# Designing a minibinder against a Stenotrophomonas TonB C-terminal domain-containing protein

Target sequence: MQRIDCLQAATPSEEAEEAVQKAAYVEAIRAQVLAQWVKPYTVHRGQLCPVMIHQAPGGHVIQFKVEAPCEFEAEGMNSLERAVLASSPLPYYGFEQVFSPRIRLRFLAE

Starting binder: HPEIEVTMEAMERPVLKGARLYMEGGDLEKALGALQRFVGKLAAHSPAAGERLRALMREVRRQMREQAQ

Modelled complex:
């Protein structure tokens, strides 16, 4: 590989760093959203509800949507929206390289 | 601008990819560090995921010993 820094393609080391940074990004988003989630008693162990989050650069949540199928009832769905909105802005600084404007998250009740 | 999945399962794949890329590049310490960082959470969620990471950690440590001879 010729010595052509960052103007062509990622080196194996840069690719490794990006992959680990993506895992850290996923971890940080998941942790921040779950920390805001107050699970209502109507949500039972084993129930699953997928959501889609749209965000702007900076981690600002633009839109929240519950996706089908969702096993939560209305109170459970509302609790997810409150958690997501309360977690805005999502982790962004330090993660610009792996930022995604569309985040799919699946809430699994434990 | 692809979408990403934010689940414990979606965390495992990039960790393994990063660790294997570090191993291919000979940076065994970074490979081990990446695996160590995530193994606890993944194992708590899925024993099978934890075992996949621990298996790779054992291989990384084996290669580190070979380099140190």
């Amino acid at each position: 590989m010729q010595r052509i820094d960052c103007l062509q393609a990622a080196t194996p080391s840069e690719e490794a760093e990006e992959a680990v940074q993506k895992a850290a990004y996923v971890e940080a988003i998941r942790a921040q959203v779950l920390a805001q989630w107050v699970k209502p008693y109507t949500v039972h162990r084993g129930q699953l509800c997928p959501v889609m989050i749209h965000q702007a650069p900076g981690g600002h949540v633009i839109q929240f949507k519950v996706e089908a199928p969702c096993e939560f009832e209305a109170e459970g769905m509302n609790s997810l929206e409150r958690a997501v909105l309360a977690s805005s802005p999502l982790p962004y600084y330090g993660f610009e390289q792996v930022f995604s404007p569309r985040i799919r998250l699946r809430f699994l009740a434990e | 601008h692809p979408e990403i999945e934010v689940t414990m399962e979606a965390m495992e794949r990039p960790v393994l990819k990063g660790a294997r890329l570090y191993m291919e590049g000979g940076d065994l310490e970074k490979a081990l560090g990446a695996l160590q960082r995530f193994v606890g959470k993944l194992a708590a969620h899925s024993p099978a995921a934890g075992e996949r990471l621990r298996a790779l950690m054992r291989e990384v440590r084996r290669q580190m010993r070979e380099q140190a001879q």

All structures here are modeled, so every binding effect is a prediction rather than a measurement.

## 1. Gly18Ser

The binder's Gly18, in its first helix, lightly brushes target Ala16, Ala19 and Val20. What does serine do here?

Result: Predicted binding is weaker. Ser18 packs against those residues and hydrogen-bonds to the backbone of target Ala16, but even a small side chain may crowd the closely spaced helices.

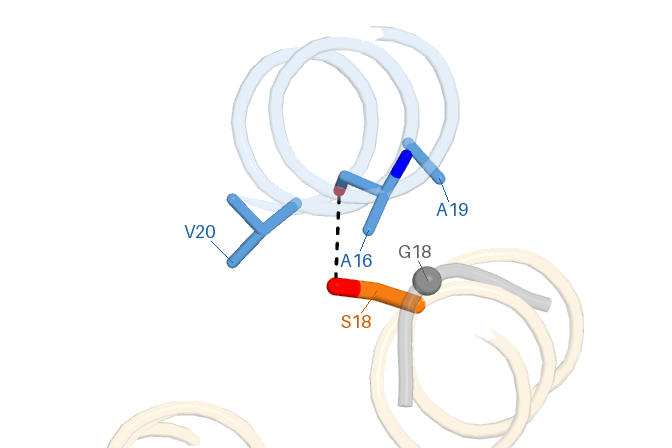
Gly18Ser beside target Ala16, Ala19 and Val20, with the old residue gray, the new one orange and target residues blue. These views use one predicted model apiece and draw its polar contacts as dashes; the text counts only contacts that most of the models share.

## 2. Glu3Lys

Binder Glu3, just before the strand, forms salt bridges with target Arg102 and Arg104. What follows from reversing its charge?

Result: Predicted binding is much weaker. The binder shifts, and Lys3 meets target Leu108 and Glu110 instead. Repulsion from the arginines probably disfavors the original placement.

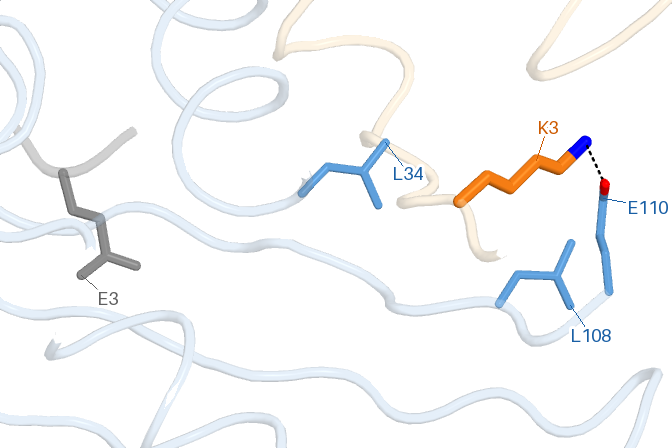
Glu3Lys near target Leu34, Leu108 and Glu110, with the old binder laid onto the new pose.

## 3. Glu3Ala and Phe38Met

Binder Glu3 pairs with the target's arginines, while Phe38, in the second helix, rests on target Ala23, Ala24 and Glu27. How do alanine and methionine compare?

Result: This variant has weaker predicted binding. Ala3 touches target Met52 and Arg102 but cannot form salt bridges, and Met38 misses target Ala24. Either loss could be responsible.

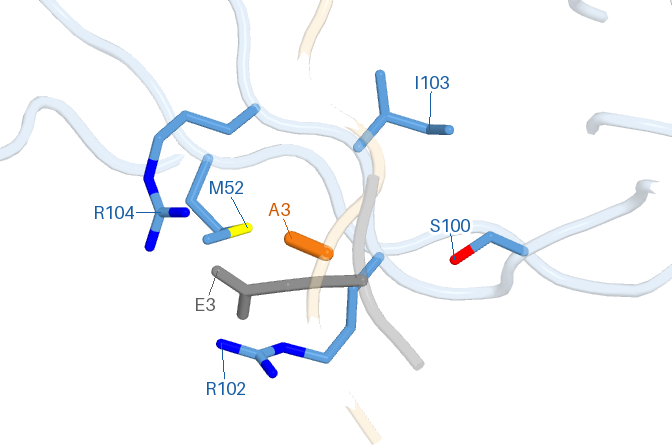
Glu3Ala with target Met52, Arg102 and Arg104.

## 4. Pro2Lys and Lys17Glu

Binder Pro2 hydrogen-bonds through its backbone to target Ser100, and Lys17 leans on target Ala19. What happens when both change?

Result: Predicted binding becomes much weaker. Lys2 keeps the backbone bond, but Glu17 has no steady contact and binder Glu3 loses its salt bridge to target Arg102. Both new charges may sit near like charges on the target, though their effects cannot be separated.

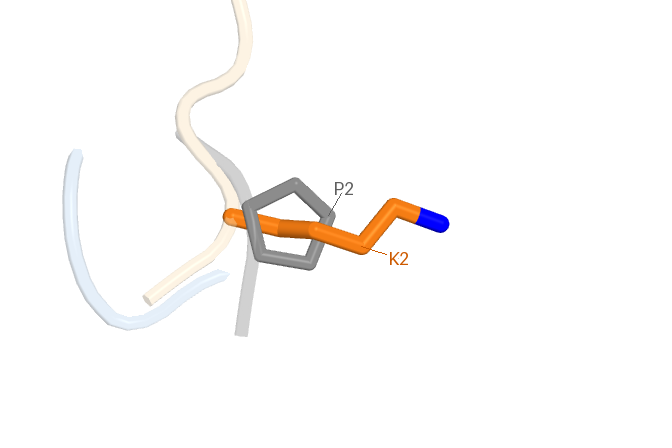
Pro2Lys, with no target residue close enough to be drawn.

## 5. Pro2Arg

The binder's Pro2 makes its backbone bond to target Ser100 from the opening loop. How does arginine fare there?

Result: The swap gives weaker predicted binding. Arg2 only grazes the target from Gln97 to Arg102, and the bond disappears. Proline's rigidity may help position this end of the chain.

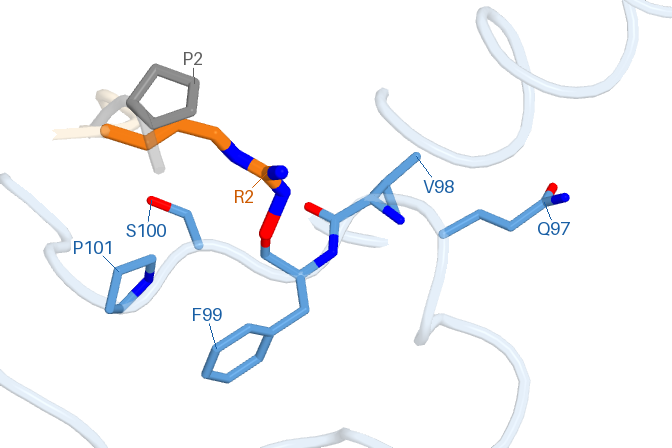
Pro2Arg along target Gln97 to Pro101.

## 6. Arg37Gly

Binder Arg37, in the second helix, makes only faint contact with target Val20, Ala24 and Glu27. Does removing its side chain matter?

Result: Binding is predicted to be weaker. Gly37 has no steady target contact. Since little contact is lost, glycine's tendency to loosen helices is a likely cause.

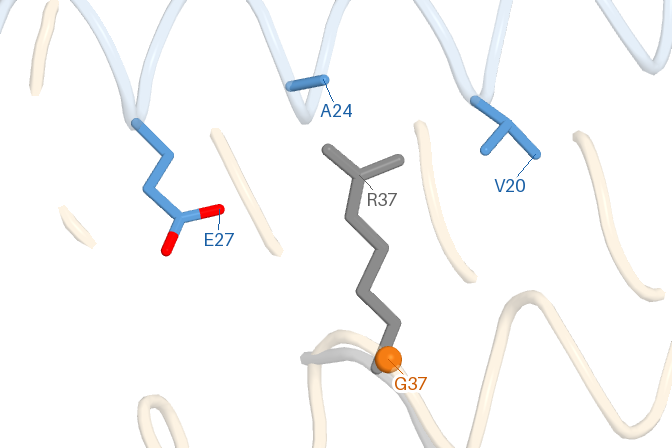
Arg37Gly opposite target Val20, Ala24 and Glu27.

## 7. Val15Tyr

Binder Val15, in the first helix, just reaches target Ala23. What does a large aromatic ring do here?

Result: Predicted binding is far weaker, and the variant cannot be placed reliably on the target. Tyrosine may be too bulky to fit between the helices.

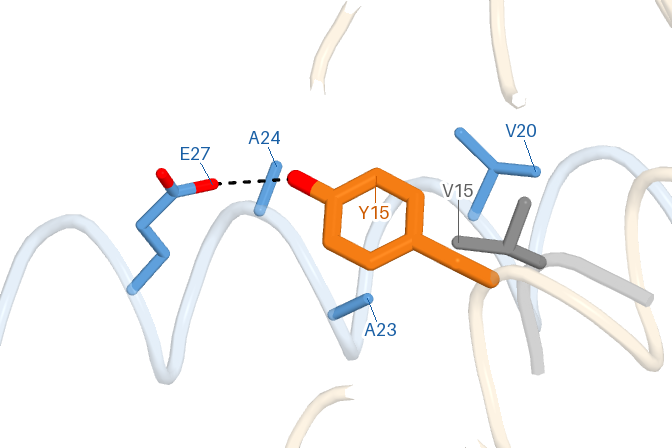
Val15Tyr near target Val20, Ala23, Ala24 and Glu27.

## 8. Thr7Ser and Asp27Glu

Binder Thr7, just after the strand, lies against target Arg106, while Asp27, in the loop between helices, has no steady partner. What do these conservative swaps bring?

Result: Predicted binding is stronger, and this variant becomes the parent sequence. Ser7 only skims target Val26 and Arg30, while binder Glu27 hydrogen-bonds to target Ser13. Glutamate's longer reach may help, but neither swap can be credited alone.

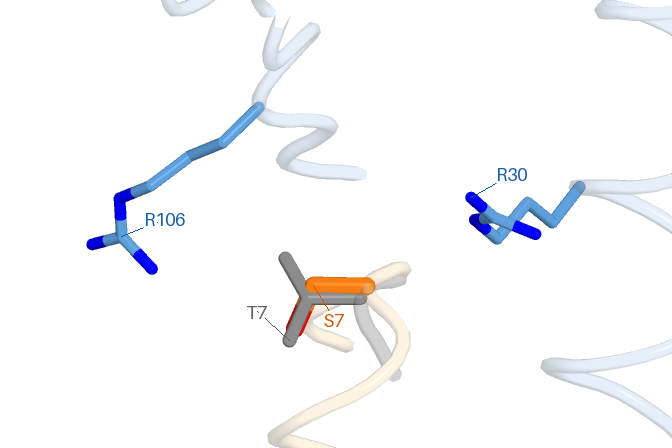
Thr7Ser with target Arg30 and Arg106.

## 9. Tyr22Phe

In the new parent sequence, binder Tyr22 sits against target Ala16. Does its hydroxyl matter?

Result: Predicted binding is about the same, and the parent sequence stays. Phe22 contacts target Ala16 and Glu17, suggesting that the ring is sufficient.

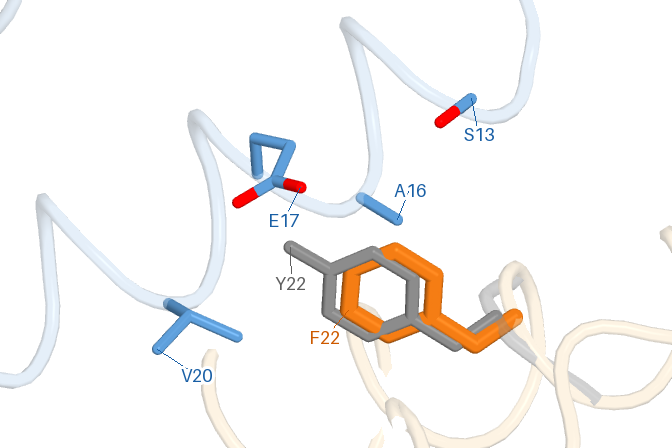
Tyr22Phe near target Ser13, Ala16, Glu17 and Val20.

## 10. Pro14Arg and Gly18His

Binder Pro14 rests on target Ala19 and Ala23, and Gly18 lies close to target Ala16, Ala19 and Val20. What happens when both grow?

Result: The pair gives much weaker predicted binding, with no dependable pose. Crowding at position 18 would fit the serine variant, although Arg14 may also contribute.

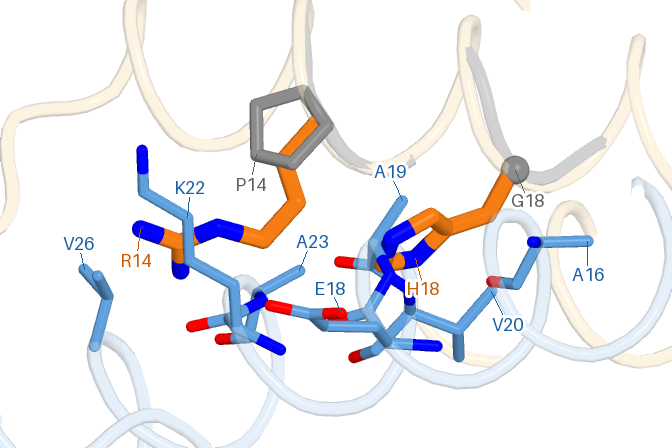
Pro14Arg and Gly18His laid onto the earlier pose, near target Ala16, Ala19, Val20 and Ala23.

## 11. Phe38Trp

Binder Phe38 covers target Ala23, Ala24 and Glu27. How does a larger ring compare?

Result: Weaker binding is predicted. Trp38 touches the same residues, so the contacts do not explain the difference. Phenylalanine may simply match the space better.

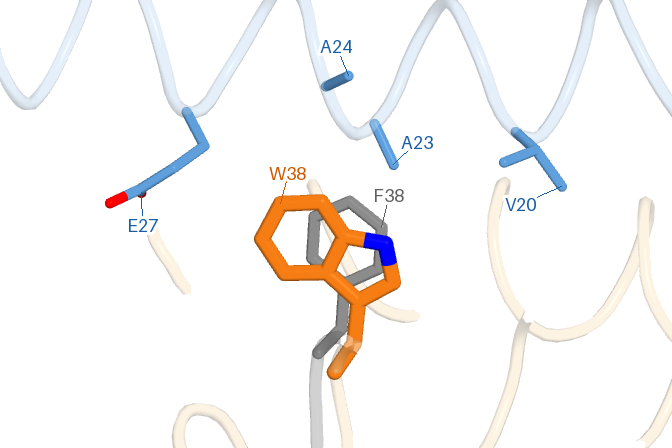
Phe38Trp against target Val20, Ala23, Ala24 and Glu27.

## 12. Gly18Arg and Phe38Leu

Binder Gly18 faces target Ala16, Ala19 and Val20, and Phe38 lies on target Ala23, Ala24 and Glu27. What comes of enlarging one and shrinking the other?

Result: Predicted binding is far weaker, and no trustworthy pose emerges. Arginine probably lacks room, and leucine may cover the target less well, but their shares are unknown.

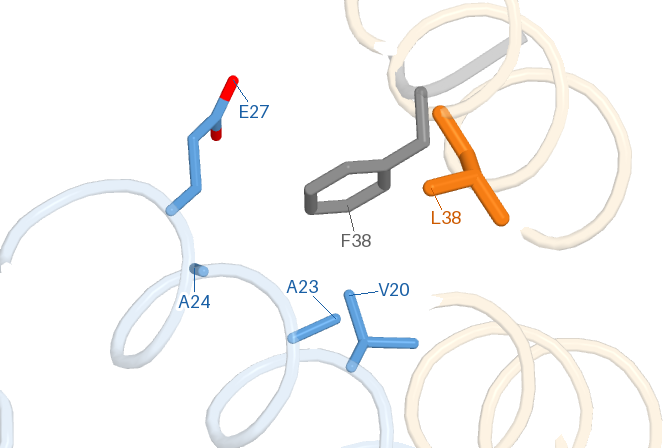
Phe38Leu laid onto the earlier pose, near target Val20, Ala23, Ala24 and Glu27.

## 13. Leu21Pro

Binder Leu21, late in the first helix, packs against target Glu15 and Ala16. What is the effect of proline?

Result: Much weaker binding is predicted, with the binder's placement uncertain. Proline lacks the backbone NH that a helix needs here, so it probably distorts the helix as well as removing leucine's packing.

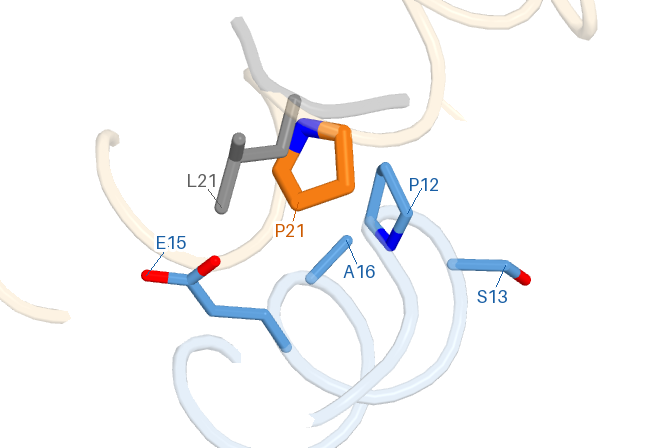
Leu21Pro laid onto the earlier pose, near target Pro12, Ser13, Glu15 and Ala16.

## 14. Glu27Pro

The binder's Glu27 hydrogen-bonds to target Ser13 from the loop between helices. What does proline do in this setting?

Result: Predicted binding is essentially unchanged, and the swap is not kept. Pro27 has no steady contact, but the backbone of binder Gly26 now bonds to target Ser13. That may compensate, or the glutamate's bond may matter little.

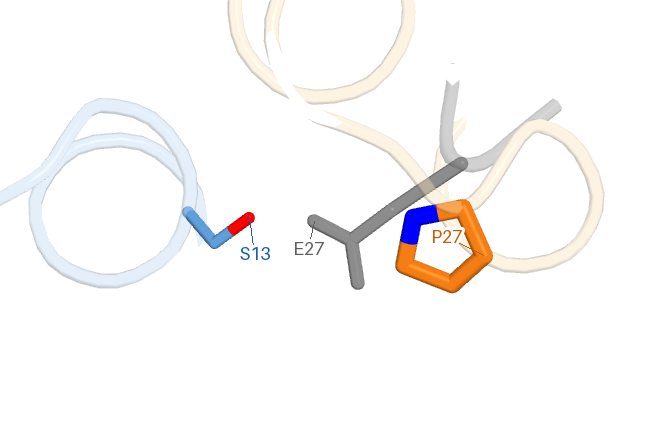
Glu27Pro near target Ser13.

## 15. Pro14Phe

Binder Pro14, in the first helix, touches target Ala19 and Ala23. How does phenylalanine fare?

Result: Binding is predicted to be stronger, making this variant the parent sequence. Phe14 packs against target Lys22, Ala23 and Val26, although binder Lys17 loses a salt bridge to target Glu15. The ring probably buries more nonpolar surface, and removing proline may also steady the helix.

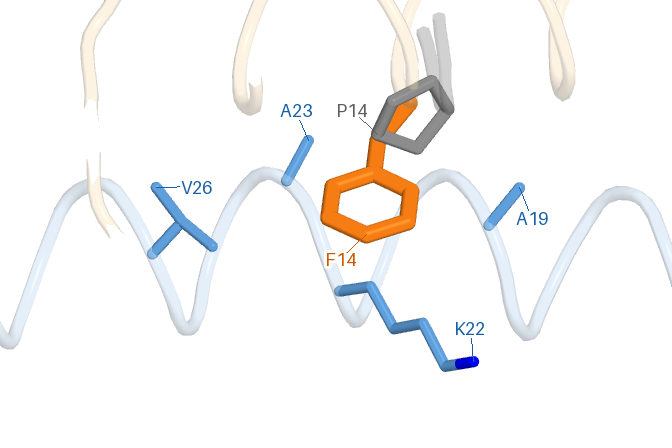
Pro14Phe with target Ala19, Lys22, Ala23 and Val26.

## 16. Met11Ile and Arg37Glu

Binder Met11 lies against target Glu27, and Arg37 grazes target Val20 and Ala24. What do a branched side chain and a reversed charge do together?

Result: Predicted binding stays about level, so the parent sequence remains. Ile11 contacts target Val26 and Glu27, while Glu37 has no steady partner. Unless the swaps offset each other, position 37 seems to need helix support more than positive charge.

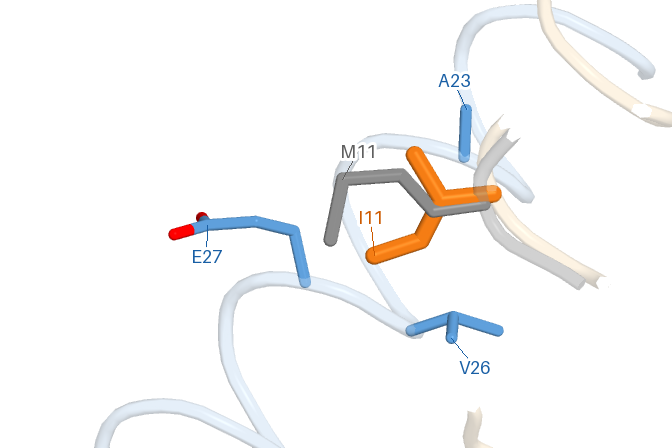
Met11Ile beside target Ala23, Val26 and Glu27.

## 17. Glu3Ile and Val6His

Binder Glu3 pairs with target Arg102 and Arg104. Val6, on the binder's strand, nestles among target Val26, Ile29, Arg30, Ile103 and Leu105. What happens when a charged site turns nonpolar and a nonpolar site turns polar?

Result: Predicted binding is weaker. Ile3 touches target Met52 and Arg104 without salt bridges. His6 keeps the backbone bond to target Arg104 but loses target Ile29, Arg30 and Leu105, and binder Ile4 also loses packing. Lost charge pairing and a poorer fit in the groove could both contribute.

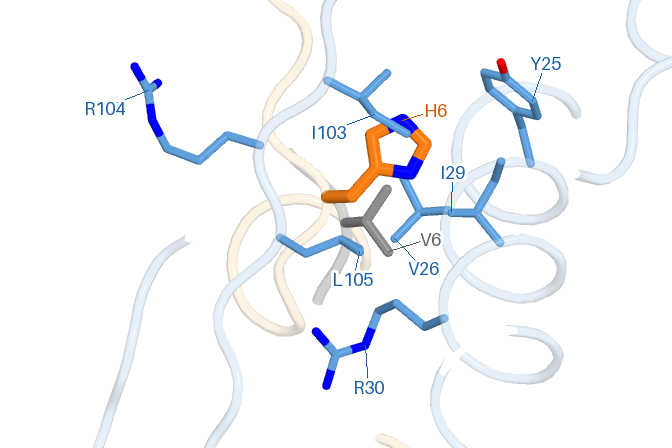
Val6His among target Tyr25, Val26, Ile29, Ile103 and Leu105.

## 18. Lys30Arg

Binder Lys30, in the second helix, only just reaches target Glu17. Does a different positive group change anything?

Result: Predicted binding hardly moves, and the swap is not carried forward. Binder Arg30 merely brushes target Ser13, consistent with a peripheral position.

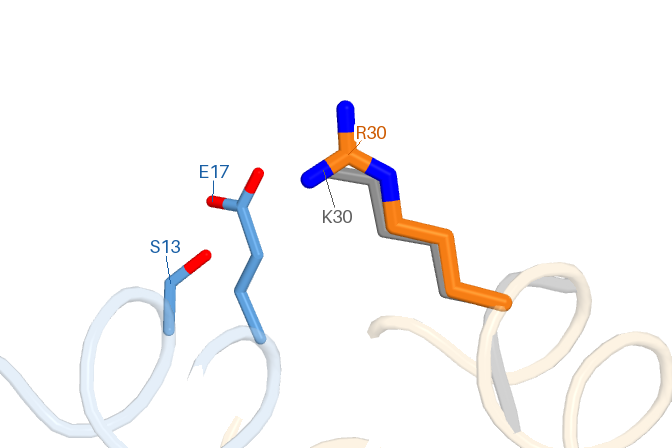
Lys30Arg near target Ser13 and Glu17.

## 19. Glu5Trp

In the parent sequence, Glu5 on the binder's strand lightly touches target Val26, Arg104 and Arg106. What does tryptophan do there?

Result: The variant matches the parent sequence in predicted binding and is not adopted. Trp5 lies against target Arg104, Leu105 and Arg106, but this packing may only make up for the lost negative charge.

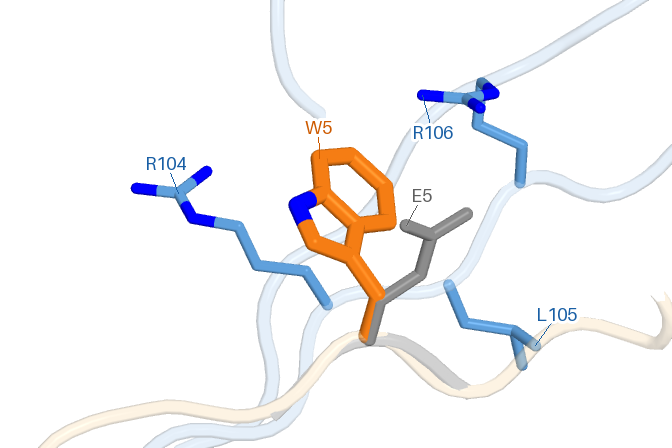
Glu5Trp against target Arg104, Leu105 and Arg106.

## What the predictions favor

The best design carries Thr7Ser, Asp27Glu and Pro14Phe. Its predicted binding is much stronger than the starting binder's, and its interface is modeled with confidence.

Final sequence: HPEIEVSMEAMERFVLKGARLYMEGGELEKALGALQRFVGKLAAHSPAAGERLRALMREVRRQMREQAQ

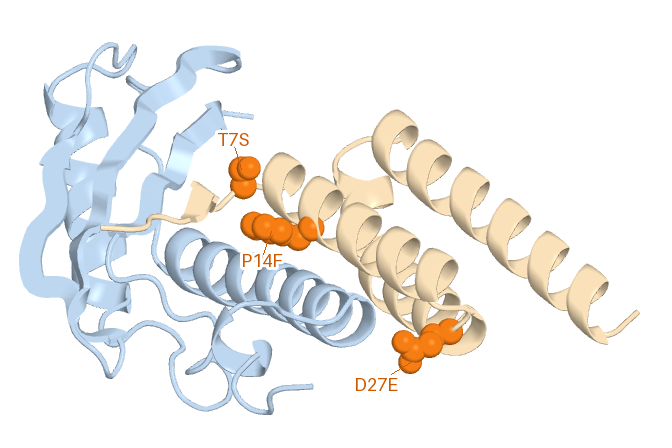
The final complex, with the target pale blue, the binder pale orange and the changed side chains as orange spheres.

The predictions favor a short binder strand paired with the target's backbone at Arg102 and Arg104. Binder Ile4 and Val6 fill the neighboring groove, lined by target Tyr25, Val26, Ile29, Ile103 and Leu105, which appears to suit branched nonpolar side chains. Beside them, glutamate is favored at binder position 3, facing the arginines, and proline at position 2.

Along the target's helix, the favored binder has Phe14 on target Lys22, Ala23 and Val26, and Phe38 on target Ala23, Ala24 and Glu27. Binder Leu21 and an aromatic ring at 22 cover target Ala16. Binder Ala34 on target Val20, and the salt bridge from binder Lys41 to target Glu27, complete this face, though neither is tested by a swap. Where the helices approach closely, the binder's small Gly18 and Val15 are preferred.

Binder positions 5, 22, 27 and 30 accept the alternatives tried without predicted gain. The predictions argue against positive charge at binder positions 2 and 3, added bulk at 15, 18 or 38, proline at 21 and glycine at 37. Extra contacts alone do not ensure stronger predicted binding: the side chain also has to suit the space and the local charge.